The target is a DUF1273 domain-containing protein from Eubacteriales.

Target sequence: MNQYACAITGHRPTRFCFGYNEEDPLCQKLKECLLEQFRILHDEKFVRTFFVGGALGVDMWAGEQLLTLRAQTGYEDIKIIVVVPFIGYDSKWPDQSKHRLKKLIQNANDSIVISHSADVSSYKKKELLYGRSCRVHHRCV

Starting minibinder: MKKPYILGFAPVRELDESLSLAEQAEEMIEAAEKKAEEIEKKKNLEPKEAEKDGNEYYFIYVELE

Modelled complex:
């Protein structure tokens, strides 16, 4: 039986009108939408392996919603793979955010480091692409 | 006013068992990022059109008020 996989990538918190305030009702609705979409992917598209980035924002929220979904009956076959750009990716994050990433990785099925040389250019390129592409702050106001 | 809002891109494809986990992850993340860049360049692309691009991409979006 062939298994399908899905990769999730998305915007940083600063691209949303609510920023880092995850108690905002819009952020809560976004997390609920992520969970529902993953359920649809599992049930209708037969996705079992989910690759999520390690960034704060959609990446982190997606990983956490996948943990919640995997805990539900009928979803235990979900594999969560955390993909980070390089070793030390979170080195300058606040301690709370470092702990959050560590917890996600510890509860995932596996984690992958794309670059072992801590390629800052690659990291900056990814940040610029998603930062420039997100205009959702206009839609929140 | 309800407007579509693109949260991210989630390519869906068969797992290639001949690839290591790292190779599979790199390929899929790269594909998602490349597709996101292509969609953003079009400026007029609606999220529904991105879902119908024929590459079995599944784009996650939410309507915000």
């Amino acid at each position: 039986m062939n298994q399908y996989a899905c990769a999730i990538t998305g915007h940083r918190p600063t691209r949303f009108c609510f920023g880092y305030n995850e108690e905002d009702p819009l952020c809560q609705k976004l997390k609920e939408c992520l969970l529902e979409q993953f359920r649809i992917l599992h049930d209708e598209k037969f996705v079992r392996t989910f690759f999520v980035g390690g960034a704060l924002g959609v990446d982190m929220w997606a990983g956490e919603q996948l943990l919640t979904l995997r805990a539900q009956t009928g979803y235990e076959d979900i594999k969560i793979i955390v993909v980070v750009p390089f070793i030390g990716y979170d080195s300058k994050w606040p301690d709370q955010s470092k702990h959050r990433l560590k917890k996600l990785i510890q509860n995932a099925n596996d984690s992958i480091v794309i670059s072992h040389s801590a390629d800052v250019s690659s990291y900056k390129k990814k940040e610029l692409l998603y930062g420039r592409s997100c205009r959702v702050h206009h839609r929140c106001v | 006013m309800k407007k579509p809002y693109i949260l991210g891109f989630a390519p869906v494809r068969e797992l290639d068992e001949s690839l290591s986990l790292a190779e599979q992850a790199e390929e899929m993340i790269e594909a998602a990022e490349k597709k996101a860049e292509e969609i953003e360049k079009k400026k007029n692309l609606e999220p529904k059109e991105a879902e119908k691009d024929g590459n079995e991409y599944y784009f996650i979006y939410v309507e915000l008020e």

Every structure and binding outcome here was computed, and none was measured.

The first step changed binder Tyr58, which lay against target Leu41, to Thr. Predicted binding was about the same, and the starting design stayed. The binder shifted, but Thr58 still reached target Leu41, suggesting that this contact did not need a ring.

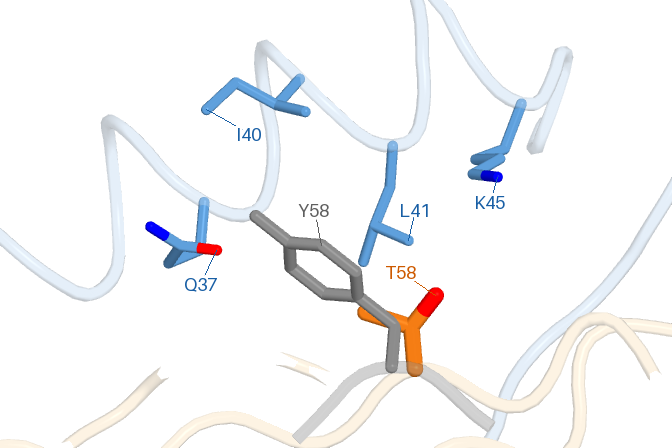
Binder Tyr58 to Thr near target Leu41 and Lys45, with the old side chain gray, the new one orange and target residues blue. Here and below, any dashes link polar atoms that lie close in one sampled model; only those that persist from model to model count as bonds in the text.

Next came binder Glu14 to Ala, Ala22 to Ile and Met28 to Leu. Glu14 had hydrogen-bonded to target Asn2, Ala22 had grazed target Ile112, and Met28 had covered target Ala5, Cys6, Ala7 and Phe51. The predicted effect was neutral, and none was kept. Ile22 met target Ile112 more fully, perhaps offsetting the lost hydrogen bond and the shorter reach of Leu28.

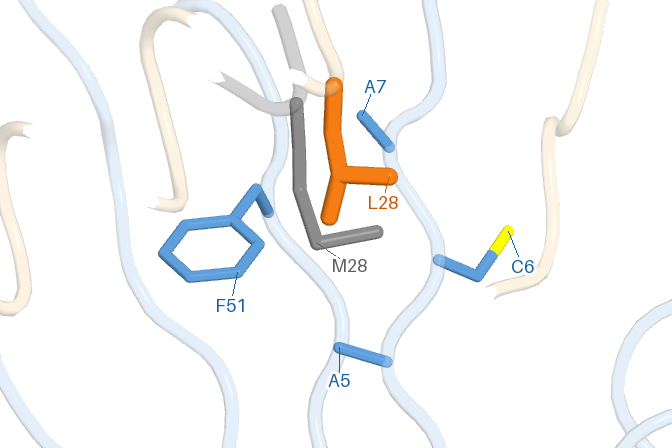
Binder Met28 to Leu beside target Ala5, Cys6, Ala7 and Phe51.

Step three combined Leu7 to Ala, Phe9 to Met and Met28 to Lys. Leu7 had touched target Leu30 and Leu34, Phe9 had paired backbones with target Thr9, and Met28 had occupied the patch around target Phe51. The set was predicted to diminish binding and was dropped. The binder could not be placed reliably, so its contacts were unknown; trimming one nonpolar side chain and charging another were plausible causes.

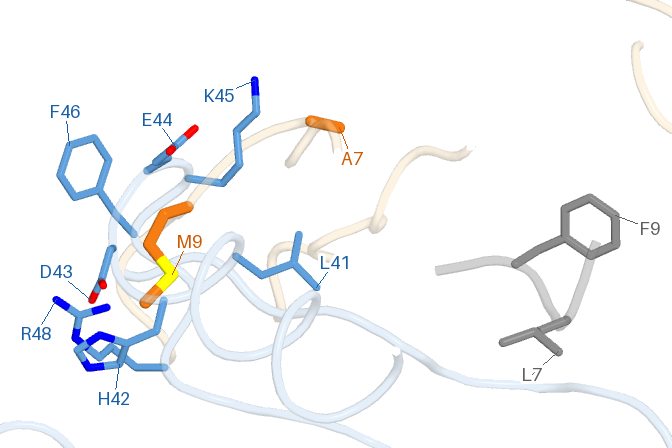
Binder Leu7 to Ala and Phe9 to Met, overlaid on the earlier pose, with target Leu41, Lys45 and Phe46.

Step four tried Glu14 to Ser, Leu21 to Phe and Leu64 to Tyr. Glu14 had contacted target Asn2 and Tyr4, Leu21 target Phe51, Ile81, Asp110 and Ile112, and Leu64 target Leu26. Predicted binding hardly moved, so the start remained. Tyr64 kept its partner, but Ser14 lost the hydrogen bond and Phe21 held only target Ile112, losses that were apparently tolerable.

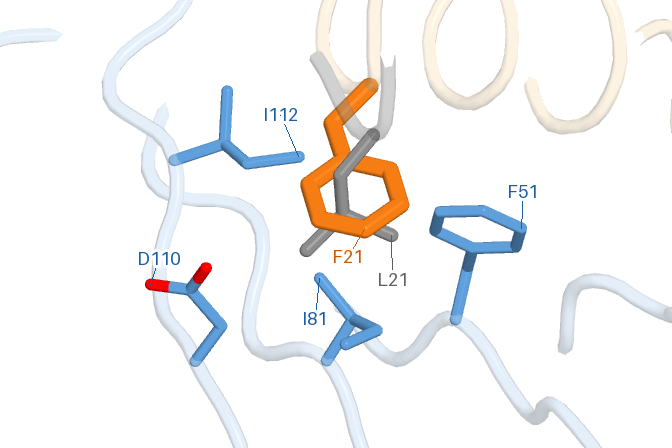
Binder Leu21 to Phe among target Phe51, Ile81, Asp110 and Ile112.

Phe9 to Ala and Ile29 to Asn then altered the binder residues that met target Thr9 and Val83, respectively. With no clear predicted effect, both were set aside. Each new residue only brushed the target, and the contacts did not explain why this cost so little.

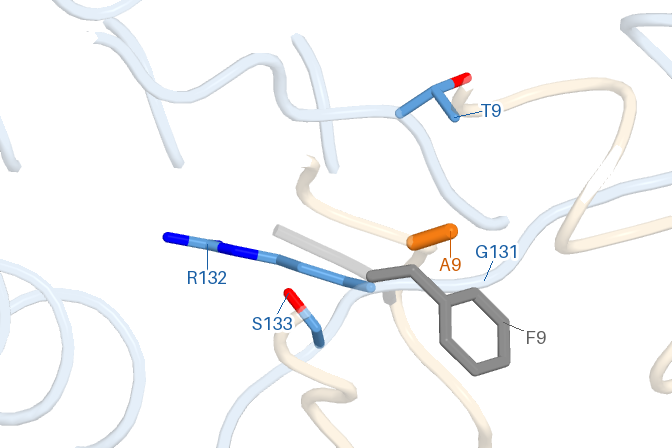
Binder Phe9 to Ala near target Thr9 and Arg132.

Step six paired Phe9 to Tyr with Pro11 to Ala in the binder's first strand, where Phe9 had bonded to target Thr9 and Pro11 had rested on target Ala7. The pair was predicted to boost binding and gave the best design so far. Tyr9 kept the backbone bond, while Ala11 and Leu7 paired backbones with target Ala7 and His11. Proline lacks an amide hydrogen, so replacing it probably let the strands pair more completely.

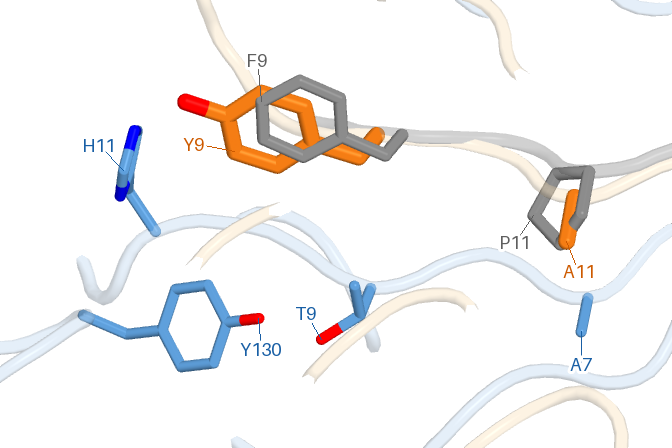
Binder Phe9 to Tyr and Pro11 to Ala along target Ala7, Thr9 and His11.

On that background came Val12 to Glu, Met28 to Tyr and Val62 to Phe. Val12 had touched target Tyr4 and Cys6, Met28 its usual patch, and Val62 target Leu30 and Cys33. The predicted effect was negative, and all were discarded. Glu12 lost target Cys6, Tyr28 lost target Cys6 and Ala7, and Phe62 made no lasting contact. Added charge or bulk may have disturbed these close nonpolar fits.

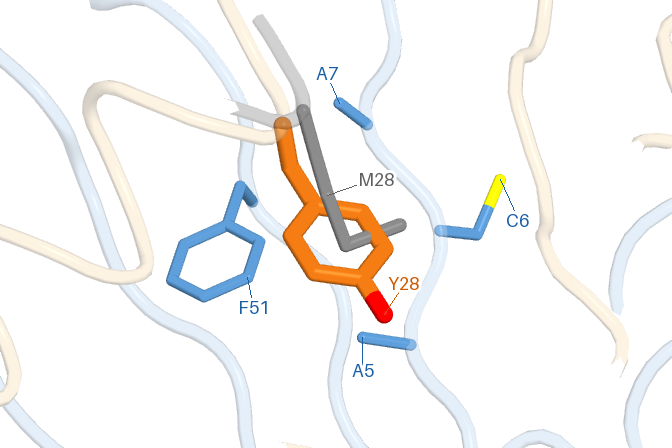
Binder Met28 to Tyr beside target Ala5, Cys6, Ala7 and Phe51.

Step eight returned Tyr9, the backbone partner of target Thr9, to Phe. Predicted binding held level, and Tyr9 stayed. Phe9 made the same backbone bond, so the hydroxyl seemed dispensable, pointing to Pro11 to Ala as the source of the earlier gain.

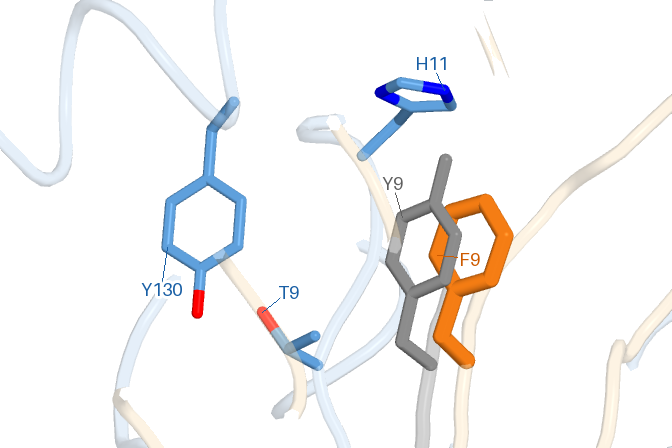
Binder Tyr9 to Phe near target Thr9, His11 and Tyr130.

In the binder's helix, Glu37 to Gln replaced a residue that had formed a salt bridge with target Lys125. The predicted effect was neutral, and Glu37 was retained. That bridge vanished, as did one from binder Glu33 to target Lys126, suggesting that neither contributed much.

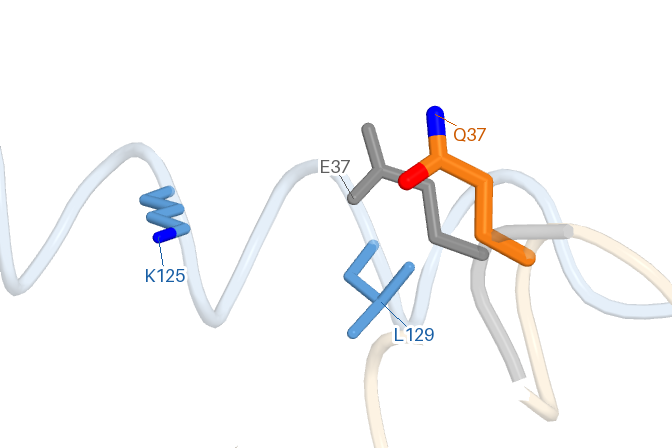
Binder Glu37 to Gln near target Lys125 and Leu129.

Step ten made Met28 to Ile alone, over target Ala5, Cys6, Ala7 and Phe51. It left predicted binding essentially unchanged and was not adopted. Ile28 reached all but Cys6, so another medium-sized aliphatic residue appeared adequate.

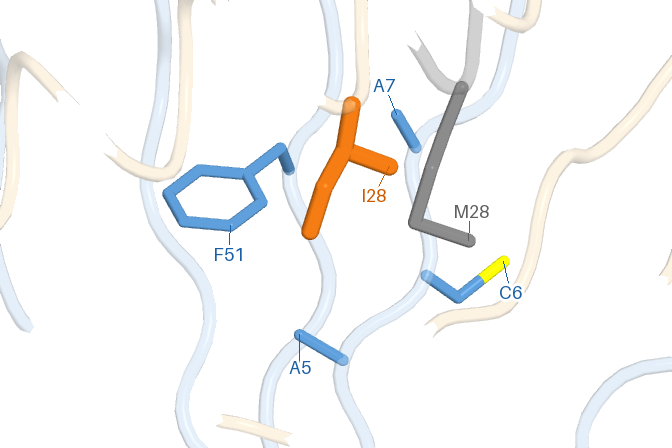
Binder Met28 to Ile against target Ala5, Cys6, Ala7 and Phe51.

Glu26 to Arg, Ile29 to Met and Phe59 to Met followed. Glu26 had leaned on target Ile114, Ile29 had only skimmed target Ala7, and Phe59 had no regular partner. The predicted effect was positive, making this the best design so far. Met29 settled onto target Ala7, Phe51 and Val83, while Arg26 and Met59 made little or no contact. Flexible Met29 may have filled the nonpolar patch better, though no variant isolated it.

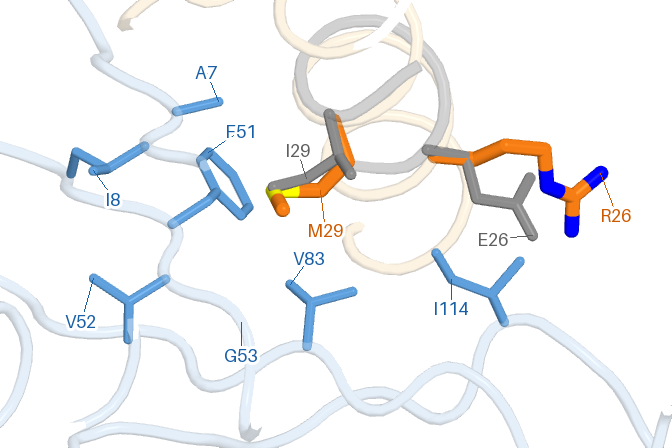
Binder Ile29 to Met and Glu26 to Arg with target Ala7, Phe51, Val83 and Ile114.

Step twelve tried Glu63 to Leu and Leu64 to Tyr. Glu63 had grazed target Lys29, and Leu64 had rested on target Leu26. Binding was predicted to stay similar, and neither was kept. Neither replacement engaged the target consistently, suggesting that this end of the binder mattered little.

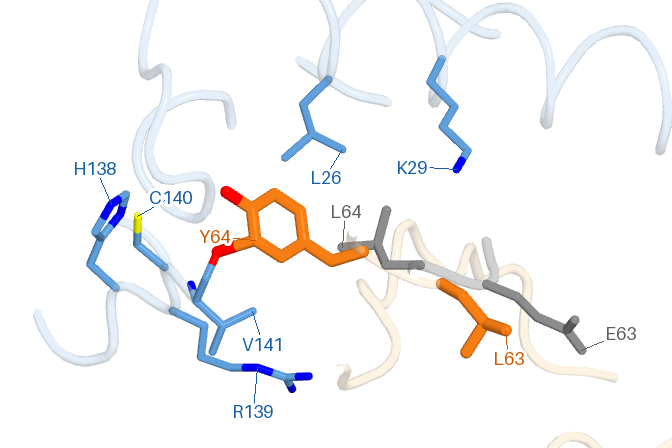
Binder Leu64 to Tyr and Glu63 to Leu near target Leu26 and Lys29.

Lys35 to Trp changed a binder helix residue with no persistent target contact. It was predicted to boost binding greatly and was carried forward. Trp35 had no steady partner on the target either, but binder Glu40 gained a hydrogen bond to target His11, and binder Glu33 met target Thr9. The ring may have helped seat the helix indirectly, although the contacts did not establish how.

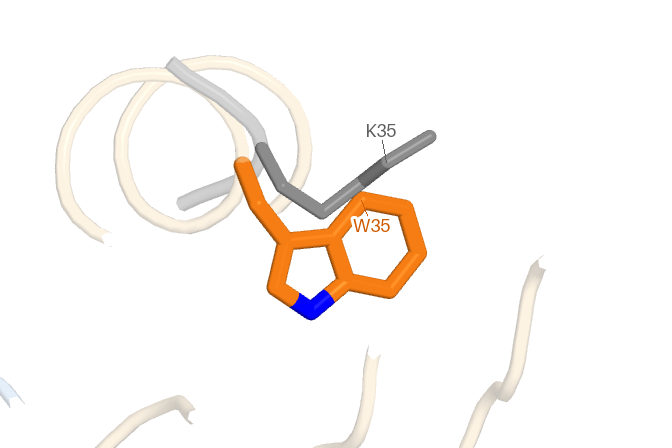
Binder Lys35 to Trp, with no target residue close enough to draw.

Step fourteen combined Tyr9 to Ile with Ala25 to Trp. Tyr9 had paired with target Thr9, and Ala25 had sat against target Phe51, Val83 and Ile112. The pair was predicted to diminish binding and was left behind. Ile9 preserved the backbone bond, while Trp25 exchanged target Ile112 for Ile114. A large ring may have crowded the helix contact, but either mutation could have been responsible.

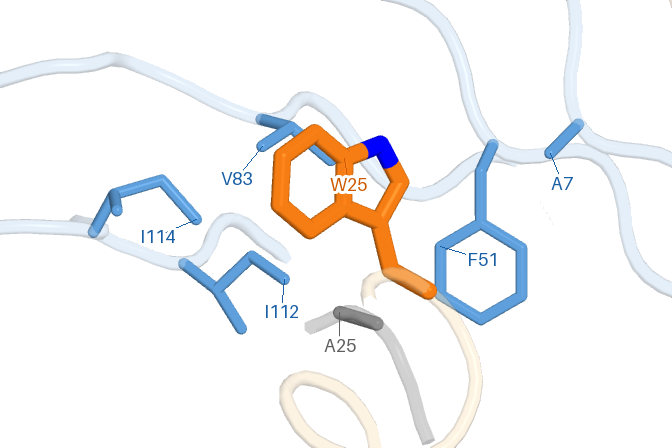
Binder Ala25 to Trp among target Phe51, Val83, Ile112 and Ile114.

Next were Pro4 to Ile and Leu45 to Asp. Pro4 had scarcely reached target His138, and Leu45, in a loop, had no stable target contact. The predicted effect was positive, and both joined the best design so far. Neither new residue held onto the target, but binder Leu7 gained target Phe16 and Val58, and Arg26 bonded to the backbone of target Ile114. The benefit was probably indirect, perhaps through a more regular strand or a more polar loop.

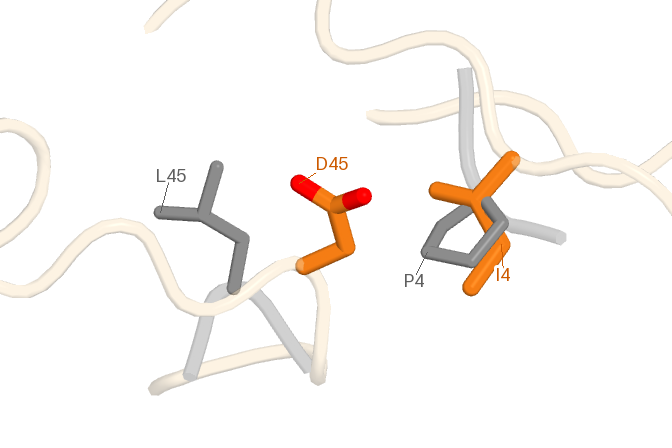
Binder Pro4 to Ile and Leu45 to Asp, with no target residue within drawing distance.

Step sixteen introduced Tyr5 to Ile, Met28 to Leu and Leu64 to Ile. Tyr5 had touched target Leu26 and Leu30, Met28 the target Phe51 patch, and Leu64 target Lys29. Little changed in predicted binding, and the set was dropped. Ile5 met target Phe16 and Leu26, Leu28 preserved its patch, and Ile64 disengaged. The nonpolar exchanges seemed roughly to balance.

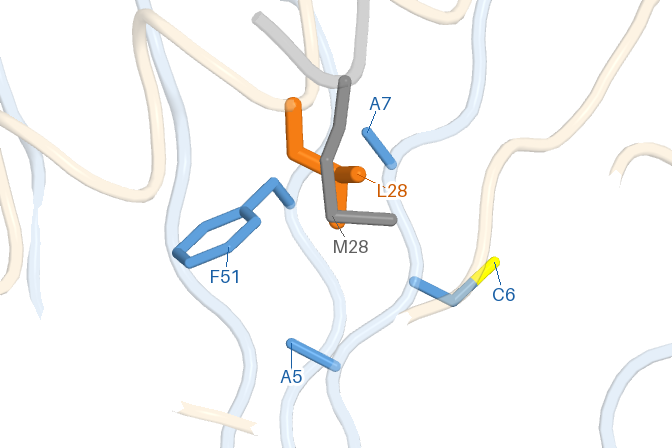
Binder Met28 to Leu facing target Ala5, Cys6, Ala7 and Phe51.

Glu33 to Lys and Leu64 to Ile then replaced binder residues lying on target Thr9 and Lys29, respectively. The predicted effect was neutral, so neither was retained. Both contacts survived, suggesting that binder position 33 did not require a negative charge.

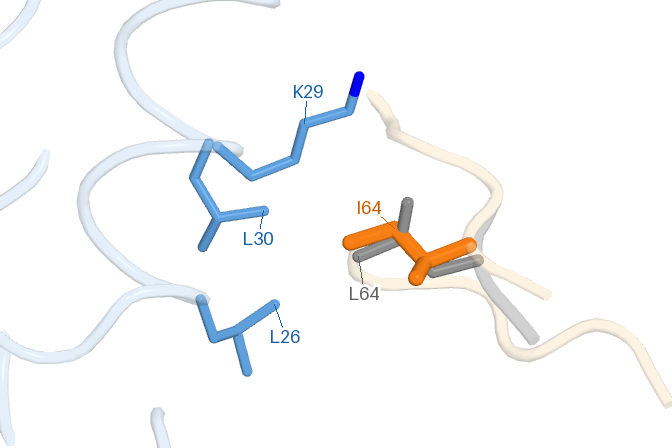
Binder Leu64 to Ile near target Leu26, Lys29 and Leu30.

Step eighteen made Ala11 to Trp and Arg13 to Ile, where the binder's backbone had paired with target Ala7 and Ala5. The predicted effect was strongly negative, and both were rejected. Those backbone bonds persisted, but hydrogen bonds from binder Glu40 to target His11 and binder Tyr58 to target Lys45 disappeared. Tryptophan's bulk may have disturbed the surrounding fit, though losing Arg13 could also have mattered.

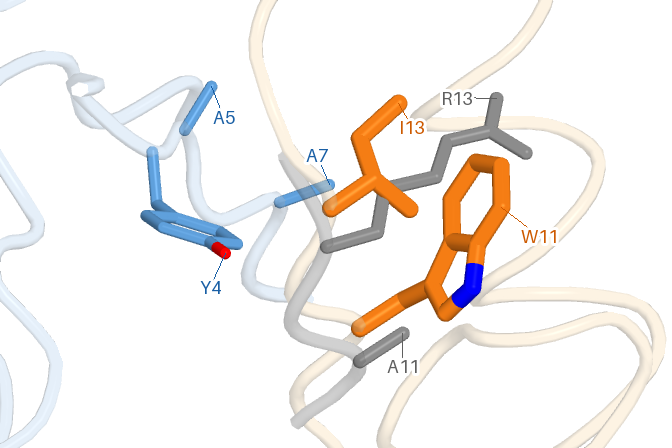
Binder Ala11 to Trp and Arg13 to Ile along target Tyr4, Ala5 and Ala7.

Step nineteen combined Met28 to Leu, Ile60 to Leu and Val62 to Ala. Met28 had covered the target Phe51 patch, Ile60 had touched target Ile8, and Val62 target Leu30 and Cys33. Predicted binding was about level, and none was adopted. Leu28 kept its partners and Leu60 added target Leu34, possibly compensating for Ala62 losing target Leu30.

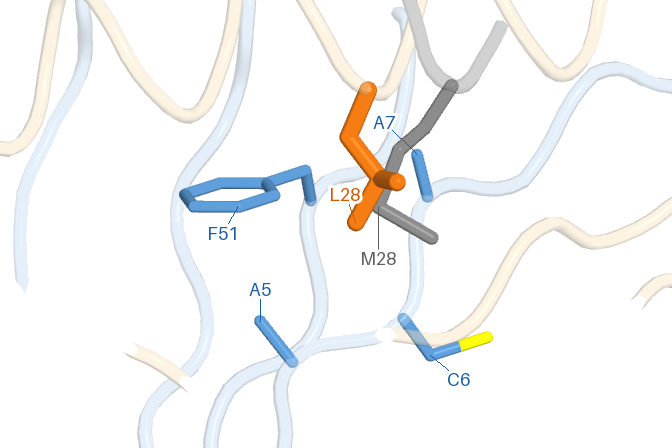
Binder Met28 to Leu over target Ala5, Cys6, Ala7 and Phe51.

The best design overall came from step fifteen and was predicted to bind far better than the start, with a confidently modelled interface. It carried Pro4 to Ile, Phe9 to Tyr, Pro11 to Ala, Glu26 to Arg, Ile29 to Met, Lys35 to Trp, Leu45 to Asp and Phe59 to Met.

Final sequence: MKKIYILGYAAVRELDESLSLAEQAREMMEAAEKWAEEIEKKKNDEPKEAEKDGNEYYMIYVELE

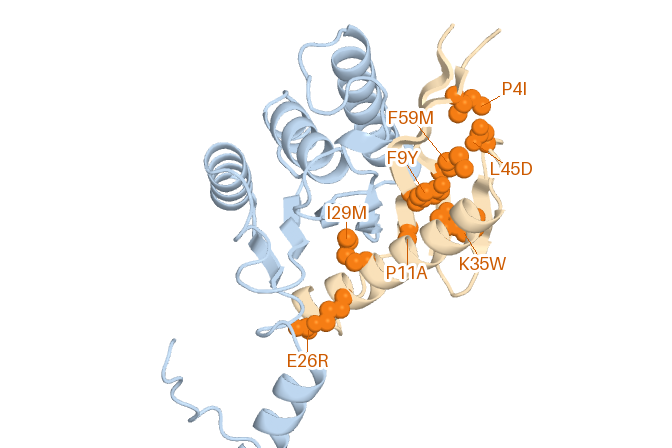
The final complex, with the target pale blue, the binder pale orange and side chains that differ from the start as orange spheres.

The predictions favored a binder strand whose positions 7, 9, 11 and 13 paired backbones with target His11, Thr9, Ala7 and Ala5. Position 11 seemed best small and able to donate a hydrogen bond, while position 9 accepted Phe or Tyr. Nonpolar side chains accompanied this pairing: Leu7 against target Phe16, Leu30, Leu34 and Val58, and Val12 against target Tyr4 and Cys6.

They also favored a nonpolar helix face around target Phe51, built from binder Leu21, a small Ala25, Met, Leu or Ile at 28, and Met29. Trp35 helped without steady target contact, and the bond from binder Glu40 to target His11 came and went with the large gain and the large loss. The charges at binder positions 33 and 37 mattered little. The predictions argued against proline at 11 and, less certainly because these mutations came in groups, against shrinking Leu7, adding charge at 12 or 28, or placing large rings at 11, 25, 28 or 62.